# Tuning a minibinder against a bacterial copper-binding protein

An aspartate sits on a loop of our target, a copper-binding protein from Pseudomonadota, placing a negative charge right beside a greasy stretch of tryptophan, proline and methionine. Facing it is a 63-residue minibinder with two helices.

Target sequence: MKTLTLAFLFALLATGTAARAASHEHENHHDTATQQPAATHTGTGVLKAVNAKDGKVQIAHEPIAELDWPSMTMWFALRDPLPKDLKAGDAVRFEMMQGEKNQWVIVRIGRK

Starting binder: NPGHLSAAAKRRLRRRLLRIAAREHERYIRERKANGEPVDEDAAYDALMEYFGLIRRVVDARP

Here is the predicted structure of the unmutated complex.
Amino acid sequence: MKTLTLAFLFALLATGTAARAASHEHENHHDTATQQPAATHTGTGVLKAVNAKDGKVQIAHEPIAELDWPSMTMWFALRDPLPKDLKAGDAVRFEMMQGEKNQWVIVRIGRK
Amino acid sequence: NPGHLSAAAKRRLRRRLLRIAAREHERYIRERKANGEPVDEDAAYDALMEYFGLIRRVVDARP
Repeated sequence: MKTLTLAFLFALLATGTAARAASHEHENHHDTATQQPAATHTGTGVLKAVNAKDGKVQIAHEPIAELDWPSMTMWFALRDPLPKDLKAGDAVRFEMMQGEKNQWVIVRIGRK
Repeated sequence: NPGHLSAAAKRRLRRRLLRIAAREHERYIRERKANGEPVDEDAAYDALMEYFGLIRRVVDARP
């Protein structure tokens, strides 16, 4: 039972690149729709790394209870440039919004 | 429904499955980096988020 869960996760990871390429169809362009405001969620953690070239940050974040997320270390995309007063090792707070389907984007981040 | 879980039981199950998935994701990344192998972290992240969505759907949709 737990091994079946692991095998399922592995299968998803193994085909993730191909599935991403196959889902690169432009069906999710809703830039003209004034829908309801997207929900934001707040997190806290430690900034582990910055990839300014690709506009991403790695955060070892604490659990996000409203999403049932455990603590984990993940890379997040930034919507806006990282504030210049932040560096690796800093305790941070951040706000994120759900972008496309299964992606999360940081829309605000600052020193905790 | 004889398979109905309480809201608290569903939340506990979701949290546990999400934790397992997150641990396996981190292990995958760490193992490849330790072996000097390339890792497409964007693809791995997308797969993890897709799996989070699947876990939620399965736990919440039990008849």

Every structure and binding outcome here is a prediction, with no experimental measurement behind it.

At the start, the binder's first helix surrounds that aspartate, target Asp68, with Arg11, Arg14 and Arg15. Its second helix lays Tyr45, Met49 and Phe52 across the patch formed by target Trp69, Met72 and Met74. Each candidate makes one or more swaps in the parent sequence, meaning the best design so far, and is ranked against it. Swaps always refer to the binder.

Candidate 1. In p.Glu26Phe + p.Asp46Glu, both original residues are marginal contacts: Glu26 on the first helix grazes target Met72 and Thr73, and Asp46 on the second grazes target Gln103. Our model suggests that the pair severely hinders recognition of the target. Phe26 rests against target Thr73 and Glu46 against target Lys101, but the binder shifts, losing the links from its Arg11 to target Ala65 and Asp68 and the hydrogen bond from its Glu41 to target Trp75. Those losses may outweigh the new packing, though this candidate cannot separate the two swaps.

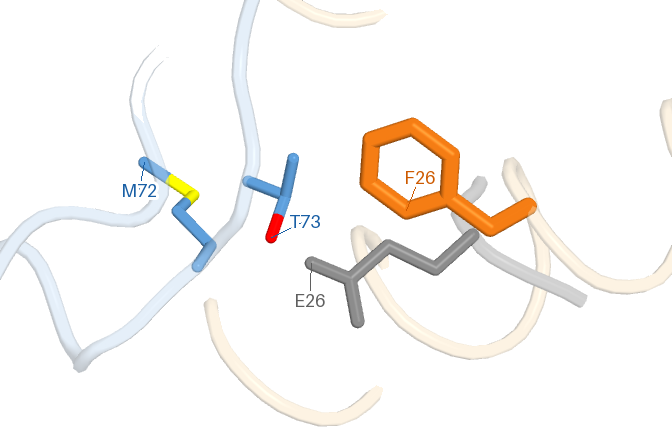
The p.Glu26Phe swap beside target Met72 and Thr73, with the old side chain gray, the new one orange and target residues blue. In every panel, a dashed line is a polar contact in that particular model; the text counts only contacts that most of the models share.

Candidate 2. The swaps p.Tyr28Asn + p.Gly53Lys change one position on each helix, neither in regular contact with the target. Introduce them and what you get is a predicted improvement in binding, so both enter the parent sequence. Asn28 remains out of contact, while Lys53 just reaches target Asn102. As the binder resettles, its Arg15 takes over from Arg11 in bonding to the backbone of target Ala65, its Leu17 and Ile20 meet target Leu12 and Phe8, and its Tyr45 loses a hydrogen bond to the backbone of target Trp104. The benefit may come from this repositioning, and neither swap can claim it alone.

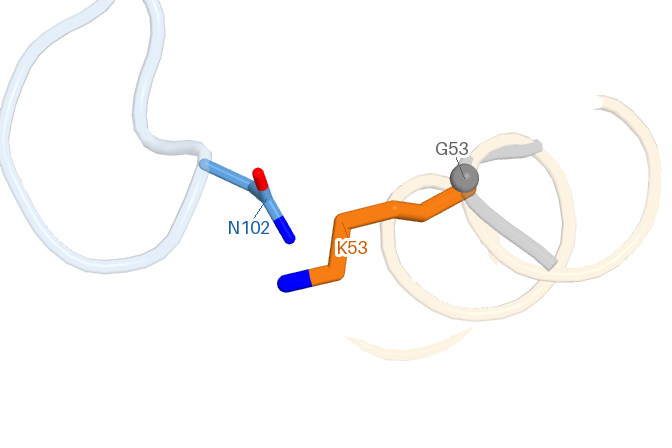
The p.Gly53Lys swap near target Asn102, with the old binder laid onto the new pose.

Candidate 3. On the second helix, p.Asp42Tyr + p.Tyr51Ser replaces an aspartate that forms a salt bridge with target Lys56 and a tyrosine that leans on target Leu6 and Leu9. The resulting binder is predicted to bind better, and it becomes the parent sequence. Tyr42 lies against target Lys56 and Trp75 and hydrogen-bonds to target Asn51. Ser51 has no lasting partner, and binder Ile20 leaves target Phe8. A tyrosine offers both a broad ring and a polar tip, which plausibly suits these strand residues, although the swaps are only tested together.

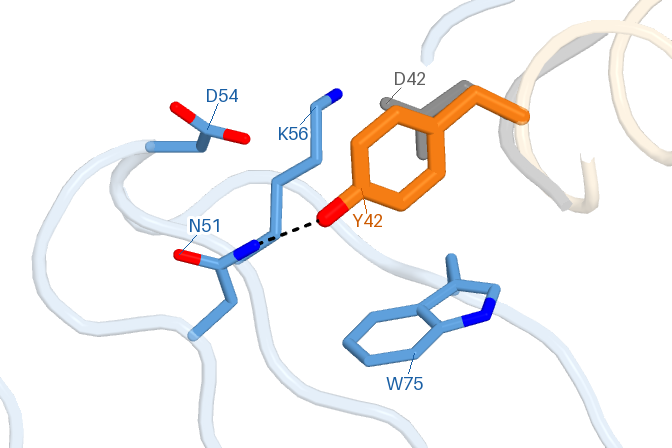
The p.Asp42Tyr swap among target Asn51, Asp54, Lys56 and Trp75, with the old binder laid onto the new pose.

Candidate 4. The pair p.Met49Leu + p.Phe52Leu sits over the hydrophobic patch, where Met49 touches target Trp69, Met74 and Asn102, and Phe52 touches target Trp69 and Met72. Relative to the parent sequence, the computed interaction is far weaker. Leu52 keeps the same partners, but Leu49 contacts target Met74 and Trp104 and no longer reaches Trp69. Hydrogen bonds to target Ala65 and Asn102 disappear, even as new packing forms along the target's N-terminal helix. Leucine preserves the greasy character of both positions, so shape and reach probably matter here too.

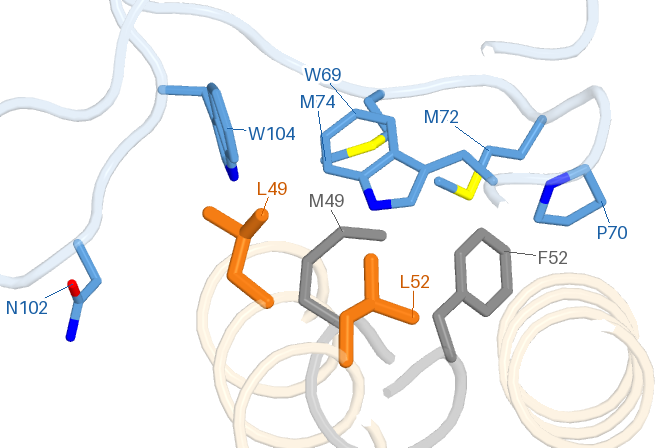
The p.Met49Leu + p.Phe52Leu swaps with target Trp69, Pro70, Met72, Met74, Asn102 and Trp104.

Candidate 5. The swap p.Arg62Leu alters a loop residue near the binder's C-terminus that has no stable contact with the target. Our model suggests that it has essentially no effect on recognition, and the parent sequence stays. Leu62 finds no partner either, which likely explains why the charge can go.

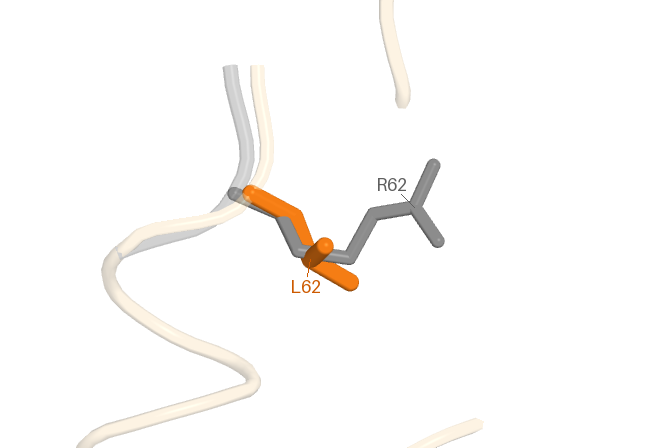
The p.Arg62Leu swap, with the old binder laid onto the new pose and no target residue close enough to draw.

Candidate 6. With p.Glu26Trp, a large ring replaces a glutamate that, in the current parent sequence, rests on target Met72 and hydrogen-bonds to the backbone of target Thr73. Make this swap and you get a steep decline in predicted binding. Trp26 only skims those residues, and the binder moves. Together with candidate 1, this suggests that a bulky aromatic is a poor substitute for a flexible polar side chain here.

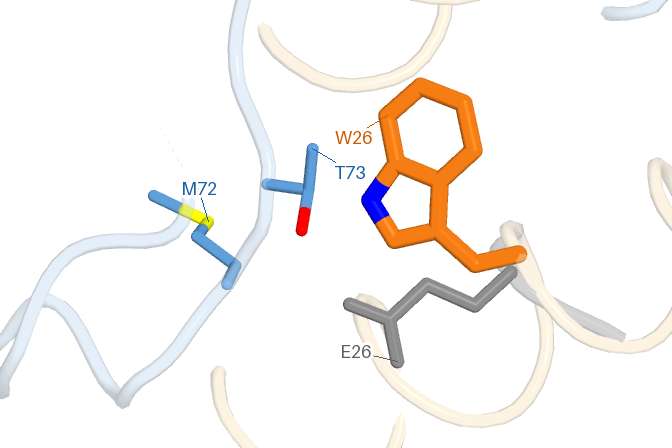
The p.Glu26Trp swap beside target Met72 and Thr73, with the old binder laid onto the new pose.

Candidate 7. On its own, p.Asp46Glu lengthens a residue that now nestles against target Asn102 and hydrogen-bonds to it. This binder is expected to bind about as well as before, so the swap is not kept. Glu46 brushes target Lys101, while binder Met49 gains contact with target Trp104, perhaps offsetting the lost bonds. That points toward position 26 as the trouble in candidate 1, although the parent sequence has since changed.

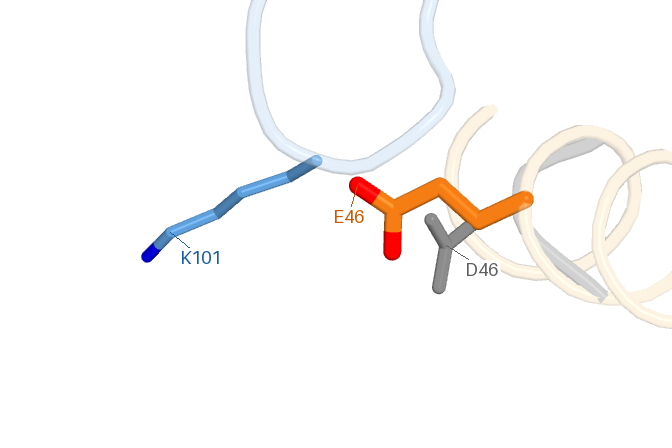
The p.Asp46Glu swap near target Lys101, with the old binder laid onto the new pose.

Candidate 8. The swaps p.Arg15Trp + p.Arg19Phe replace two arginines on the first helix. Arg15 forms a salt bridge with target Asp68 and bonds to the backbone of target Ala65, while Arg19 lies along target Pro70. Compared with the parent sequence, the modelled interaction is much weaker. Both new rings settle on Pro70, and neither replaces the polar contacts. Losing the charge pairing at position 15 is the likeliest cause, but that swap is not isolated.

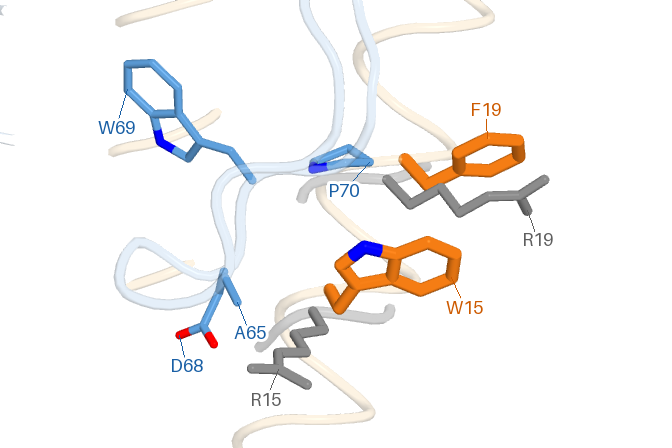
The p.Arg15Trp + p.Arg19Phe swaps with target Ala65, Asp68, Trp69 and Pro70.

Candidate 9. The swap p.Phe52Tyr adds a hydroxyl to the ring that sits against target Trp69 and Met72. Our model suggests that it hinders recognition. Tyr52 keeps Trp69 but gives up Met72, which binder Leu48 now touches in a shifted pose. The polar hydroxyl may be hard to accommodate on this greasy surface.

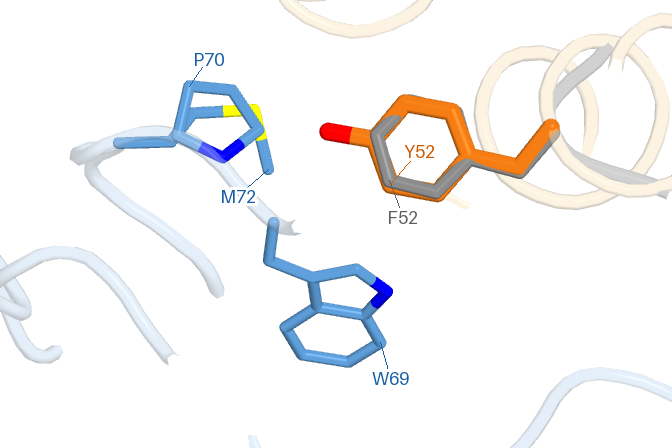
The p.Phe52Tyr swap with target Trp69, Pro70 and Met72, the old binder laid onto the new pose.

Candidate 10. In p.Met49Tyr, a ring replaces the flexible chain lying among target Trp69, Met74 and Asn102. Introduce it and predicted binding declines. Tyr49 touches target Met74, Asn102 and Trp104, and the binder makes new contacts with target Thr73 and Phe10. Like leucine before it, however, tyrosine misses Trp69. Methionine's unbranched chain seems to reach a spot that neither replacement can.

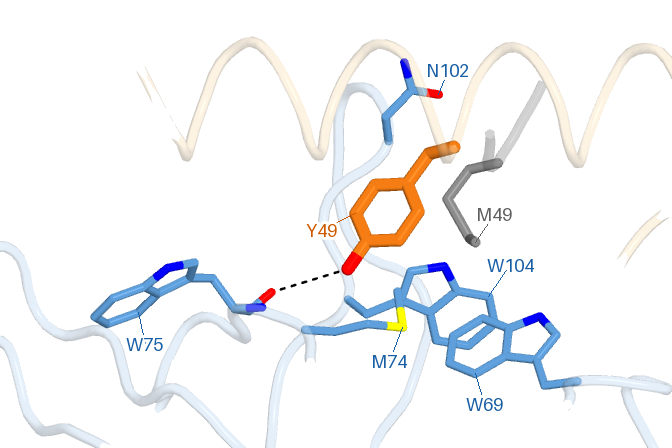
The p.Met49Tyr swap among target Trp69, Met74, Trp75, Asn102 and Trp104.

Candidate 11. The pair p.Arg19Ile + p.Leu54Ile changes the arginine on target Pro70 and a second-helix leucine with no consistent contact. The prediction for this binder is that it binds worse. Ile19 still meets Pro70 and Ile54 finds target Phe10, but binder Arg15 loses its hydrogen bond to target Ala65 and its salt bridge to target Asp68, and binder Glu50 no longer lies against target Asn102. The cost may therefore be indirect, arising from a shift in how the binder sits.

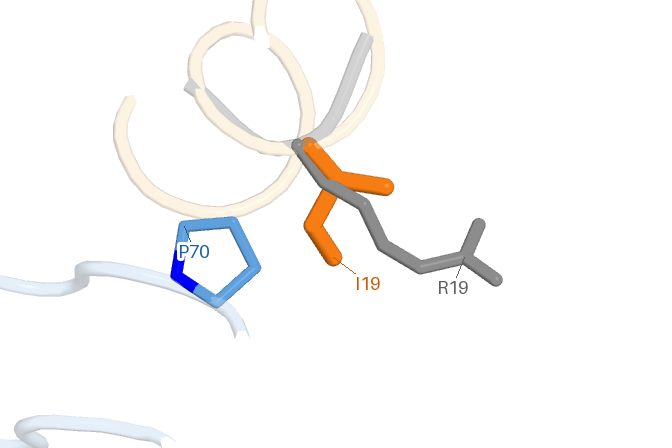
The p.Arg19Ile swap against target Pro70, with the old binder laid onto the new pose.

Candidate 12. The swaps p.Glu41Thr + p.Met49Glu replace a hydrogen-bond partner of target Trp75 and the methionine touching target Trp69, Met74 and Asn102. Relative to the parent sequence, the predicted interaction is far weaker. The binder cannot be placed reliably, so there are no new contacts to read. Burying a charge in the hydrophobic patch would be costly, which makes Glu49 the natural suspect without clearing Thr41.

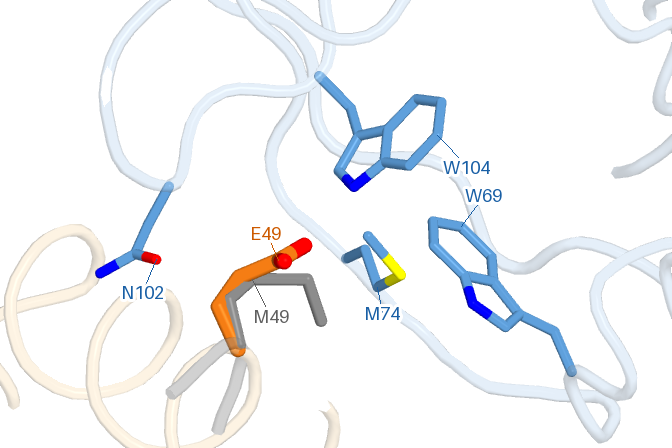
The p.Met49Glu swap with target Trp69, Met74, Asn102 and Trp104, the variant laid onto the earlier design's pose.

Candidate 13. The swap p.Tyr45Gln removes a second-helix ring that rests on target Met74. Our model suggests that it enhances recognition, and it joins the parent sequence. Gln45 keeps the Met74 contact, adds packing against target Trp75 and hydrogen-bonds to that residue's backbone. Binder Glu24 also gains a hydrogen bond to target Thr5. Glutamine probably suits this strand because its slim chain can pack while its amide satisfies an exposed backbone group.

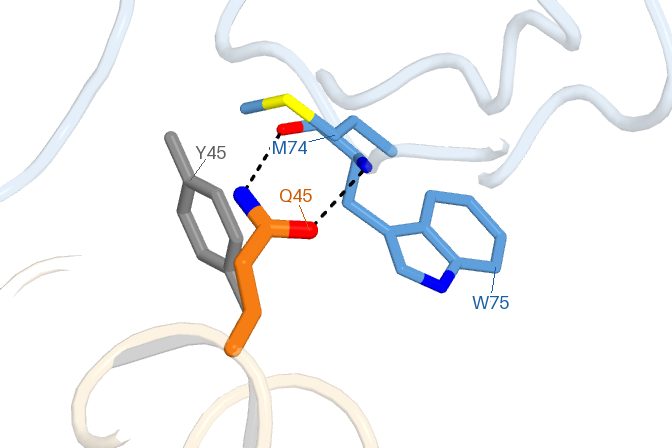
The p.Tyr45Gln swap beside target Met74 and Trp75, with the old binder laid onto the new pose.

Candidate 14. On the first helix, p.Glu24Ala trims away the side chain that bonds to target Thr5. Make the swap and you get no real shift in predicted binding, so the parent sequence stands. Ala24 has no steady partner, and binder Val58 slips off target Leu13. These contacts with the target's N-terminal helix appear to contribute little.

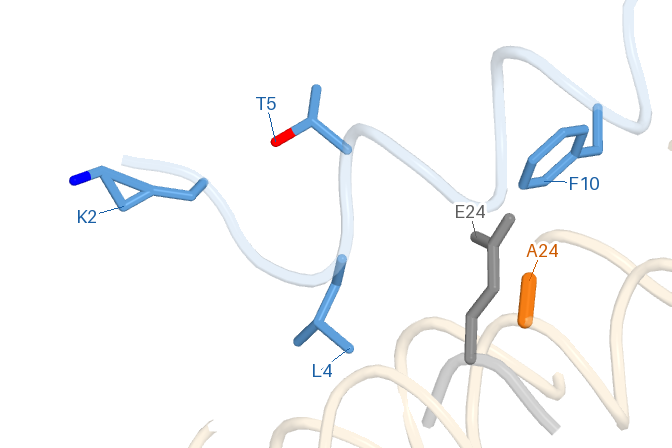
The p.Glu24Ala swap with target Lys2, Leu4, Thr5 and Phe10.

Candidate 15. The pair p.Glu41Trp + p.Tyr42Phe changes two neighbors. Glu41 hydrogen-bonds to target Trp75, while Tyr42 bonds to target Asn51 and Asp54 and lies against target Lys56 and Trp75. This binder is computed to bind much the same, and neither swap is carried forward. Trp41 leans on Trp75, Phe42 turns to target Gln103, and some contacts with target Thr5 and Asn102 drop away. New aromatic packing may compensate for the missing hydrogen bonds.

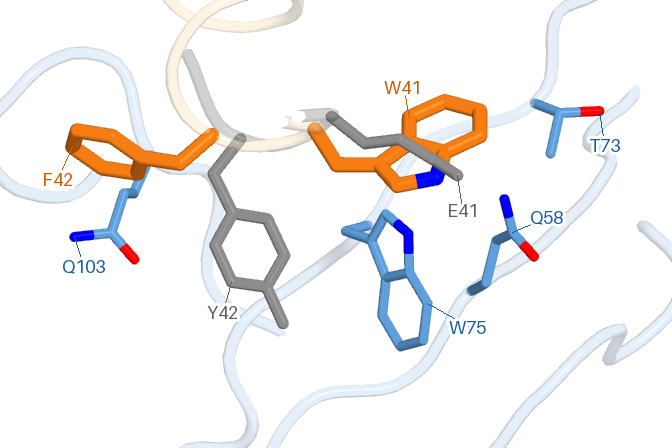
The p.Glu41Trp + p.Tyr42Phe swaps with target Gln58, Thr73, Trp75 and Gln103, the old binder laid onto the new pose.

Candidate 16. The swap p.Arg19Leu takes the charge off the residue lying along target Pro70. Relative to the parent sequence, the modelled interaction is neither clearly stronger nor weaker, so arginine stays. Leu19 keeps the proline contact, although binder Glu24 loses its bond to target Thr5. Position 19 seems to supply mainly nonpolar packing, which supports the idea that Arg15 is the costlier loss in candidate 8.

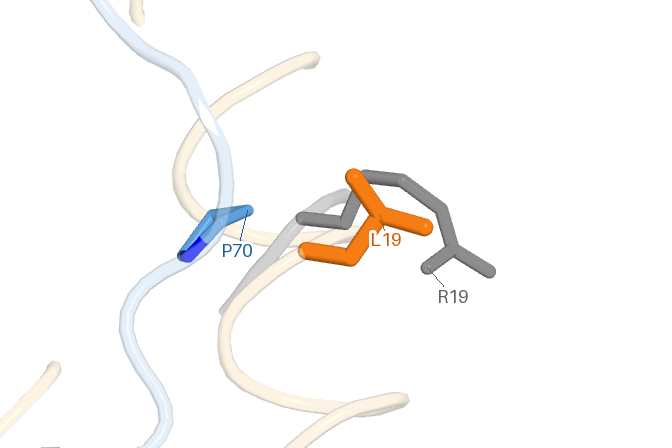
The p.Arg19Leu swap against target Pro70.

Candidate 17. In p.Leu54Ile + p.Arg62Ile, the original leucine now touches target Leu9, while the arginine has no regular contact. Introduce both swaps and expected binding hardly moves, leaving the parent sequence in place. Neither isoleucine holds a contact, and links to target Thr5 and Leu13 lapse, again suggesting that this helix is peripheral. The tolerance of Ile54 hints that Ile19, whose branching near the backbone suits helices less well than leucine's shape, is the problem in candidate 11, though the backgrounds differ.

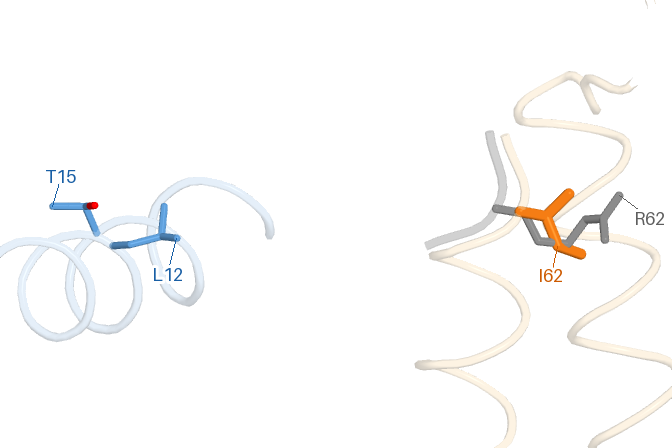
The p.Arg62Ile swap with target Leu12 and Thr15.

The best design overall is candidate 13, which carries p.Tyr28Asn + p.Asp42Tyr + p.Tyr45Gln + p.Tyr51Ser + p.Gly53Lys. It has a confidently modelled interface and is predicted to bind far better than the start.

Final binder: NPGHLSAAAKRRLRRRLLRIAAREHERNIRERKANGEPVDEYAAQDALMESFKLIRRVVDARP

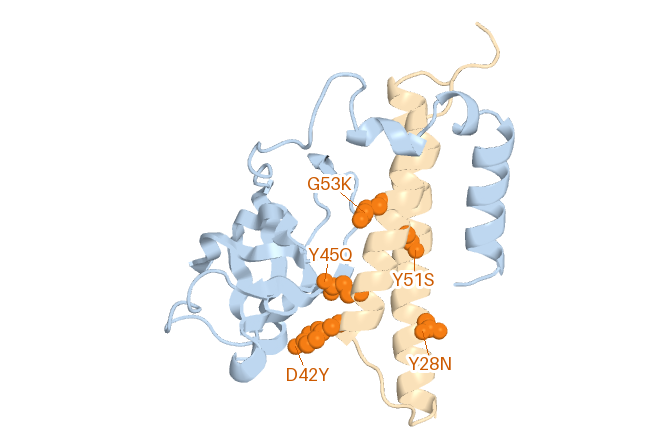
The whole final complex, with the target pale blue, the binder pale orange and side chains that differ from the start shown as orange spheres.

So what does this target want? At the center, the predictions favor closely fitted hydrophobic side chains on target Trp69, Met72 and Met74: a flexible methionine at binder position 49 and a phenylalanine at 52. Beside them, they favor arginine at binder position 15, pairing with target Asp68 alongside binder Arg14, and either arginine or leucine at 19 to cover target Pro70.

Around that center, the predictions favor side chains that can both pack and hydrogen-bond. Glutamine at binder position 45 has the clearest support, and glutamate is preferred to an aromatic at 26. Tyrosine at 42 fits beside target Lys56 and Trp75, although tryptophan at 41 with phenylalanine at 42 does about as well. Binder positions 24, 46, 54 and 62 appear more forgiving.

The predictions argue against bulky rings at binder position 26, a charge or a ring at 49, a hydroxyl on the ring at 52, leucines at 49 and 52 together, and aromatics in place of both arginines at 15 and 19. They also give no reason to trade contacts at the central loop for extra packing on the target's N-terminal helix.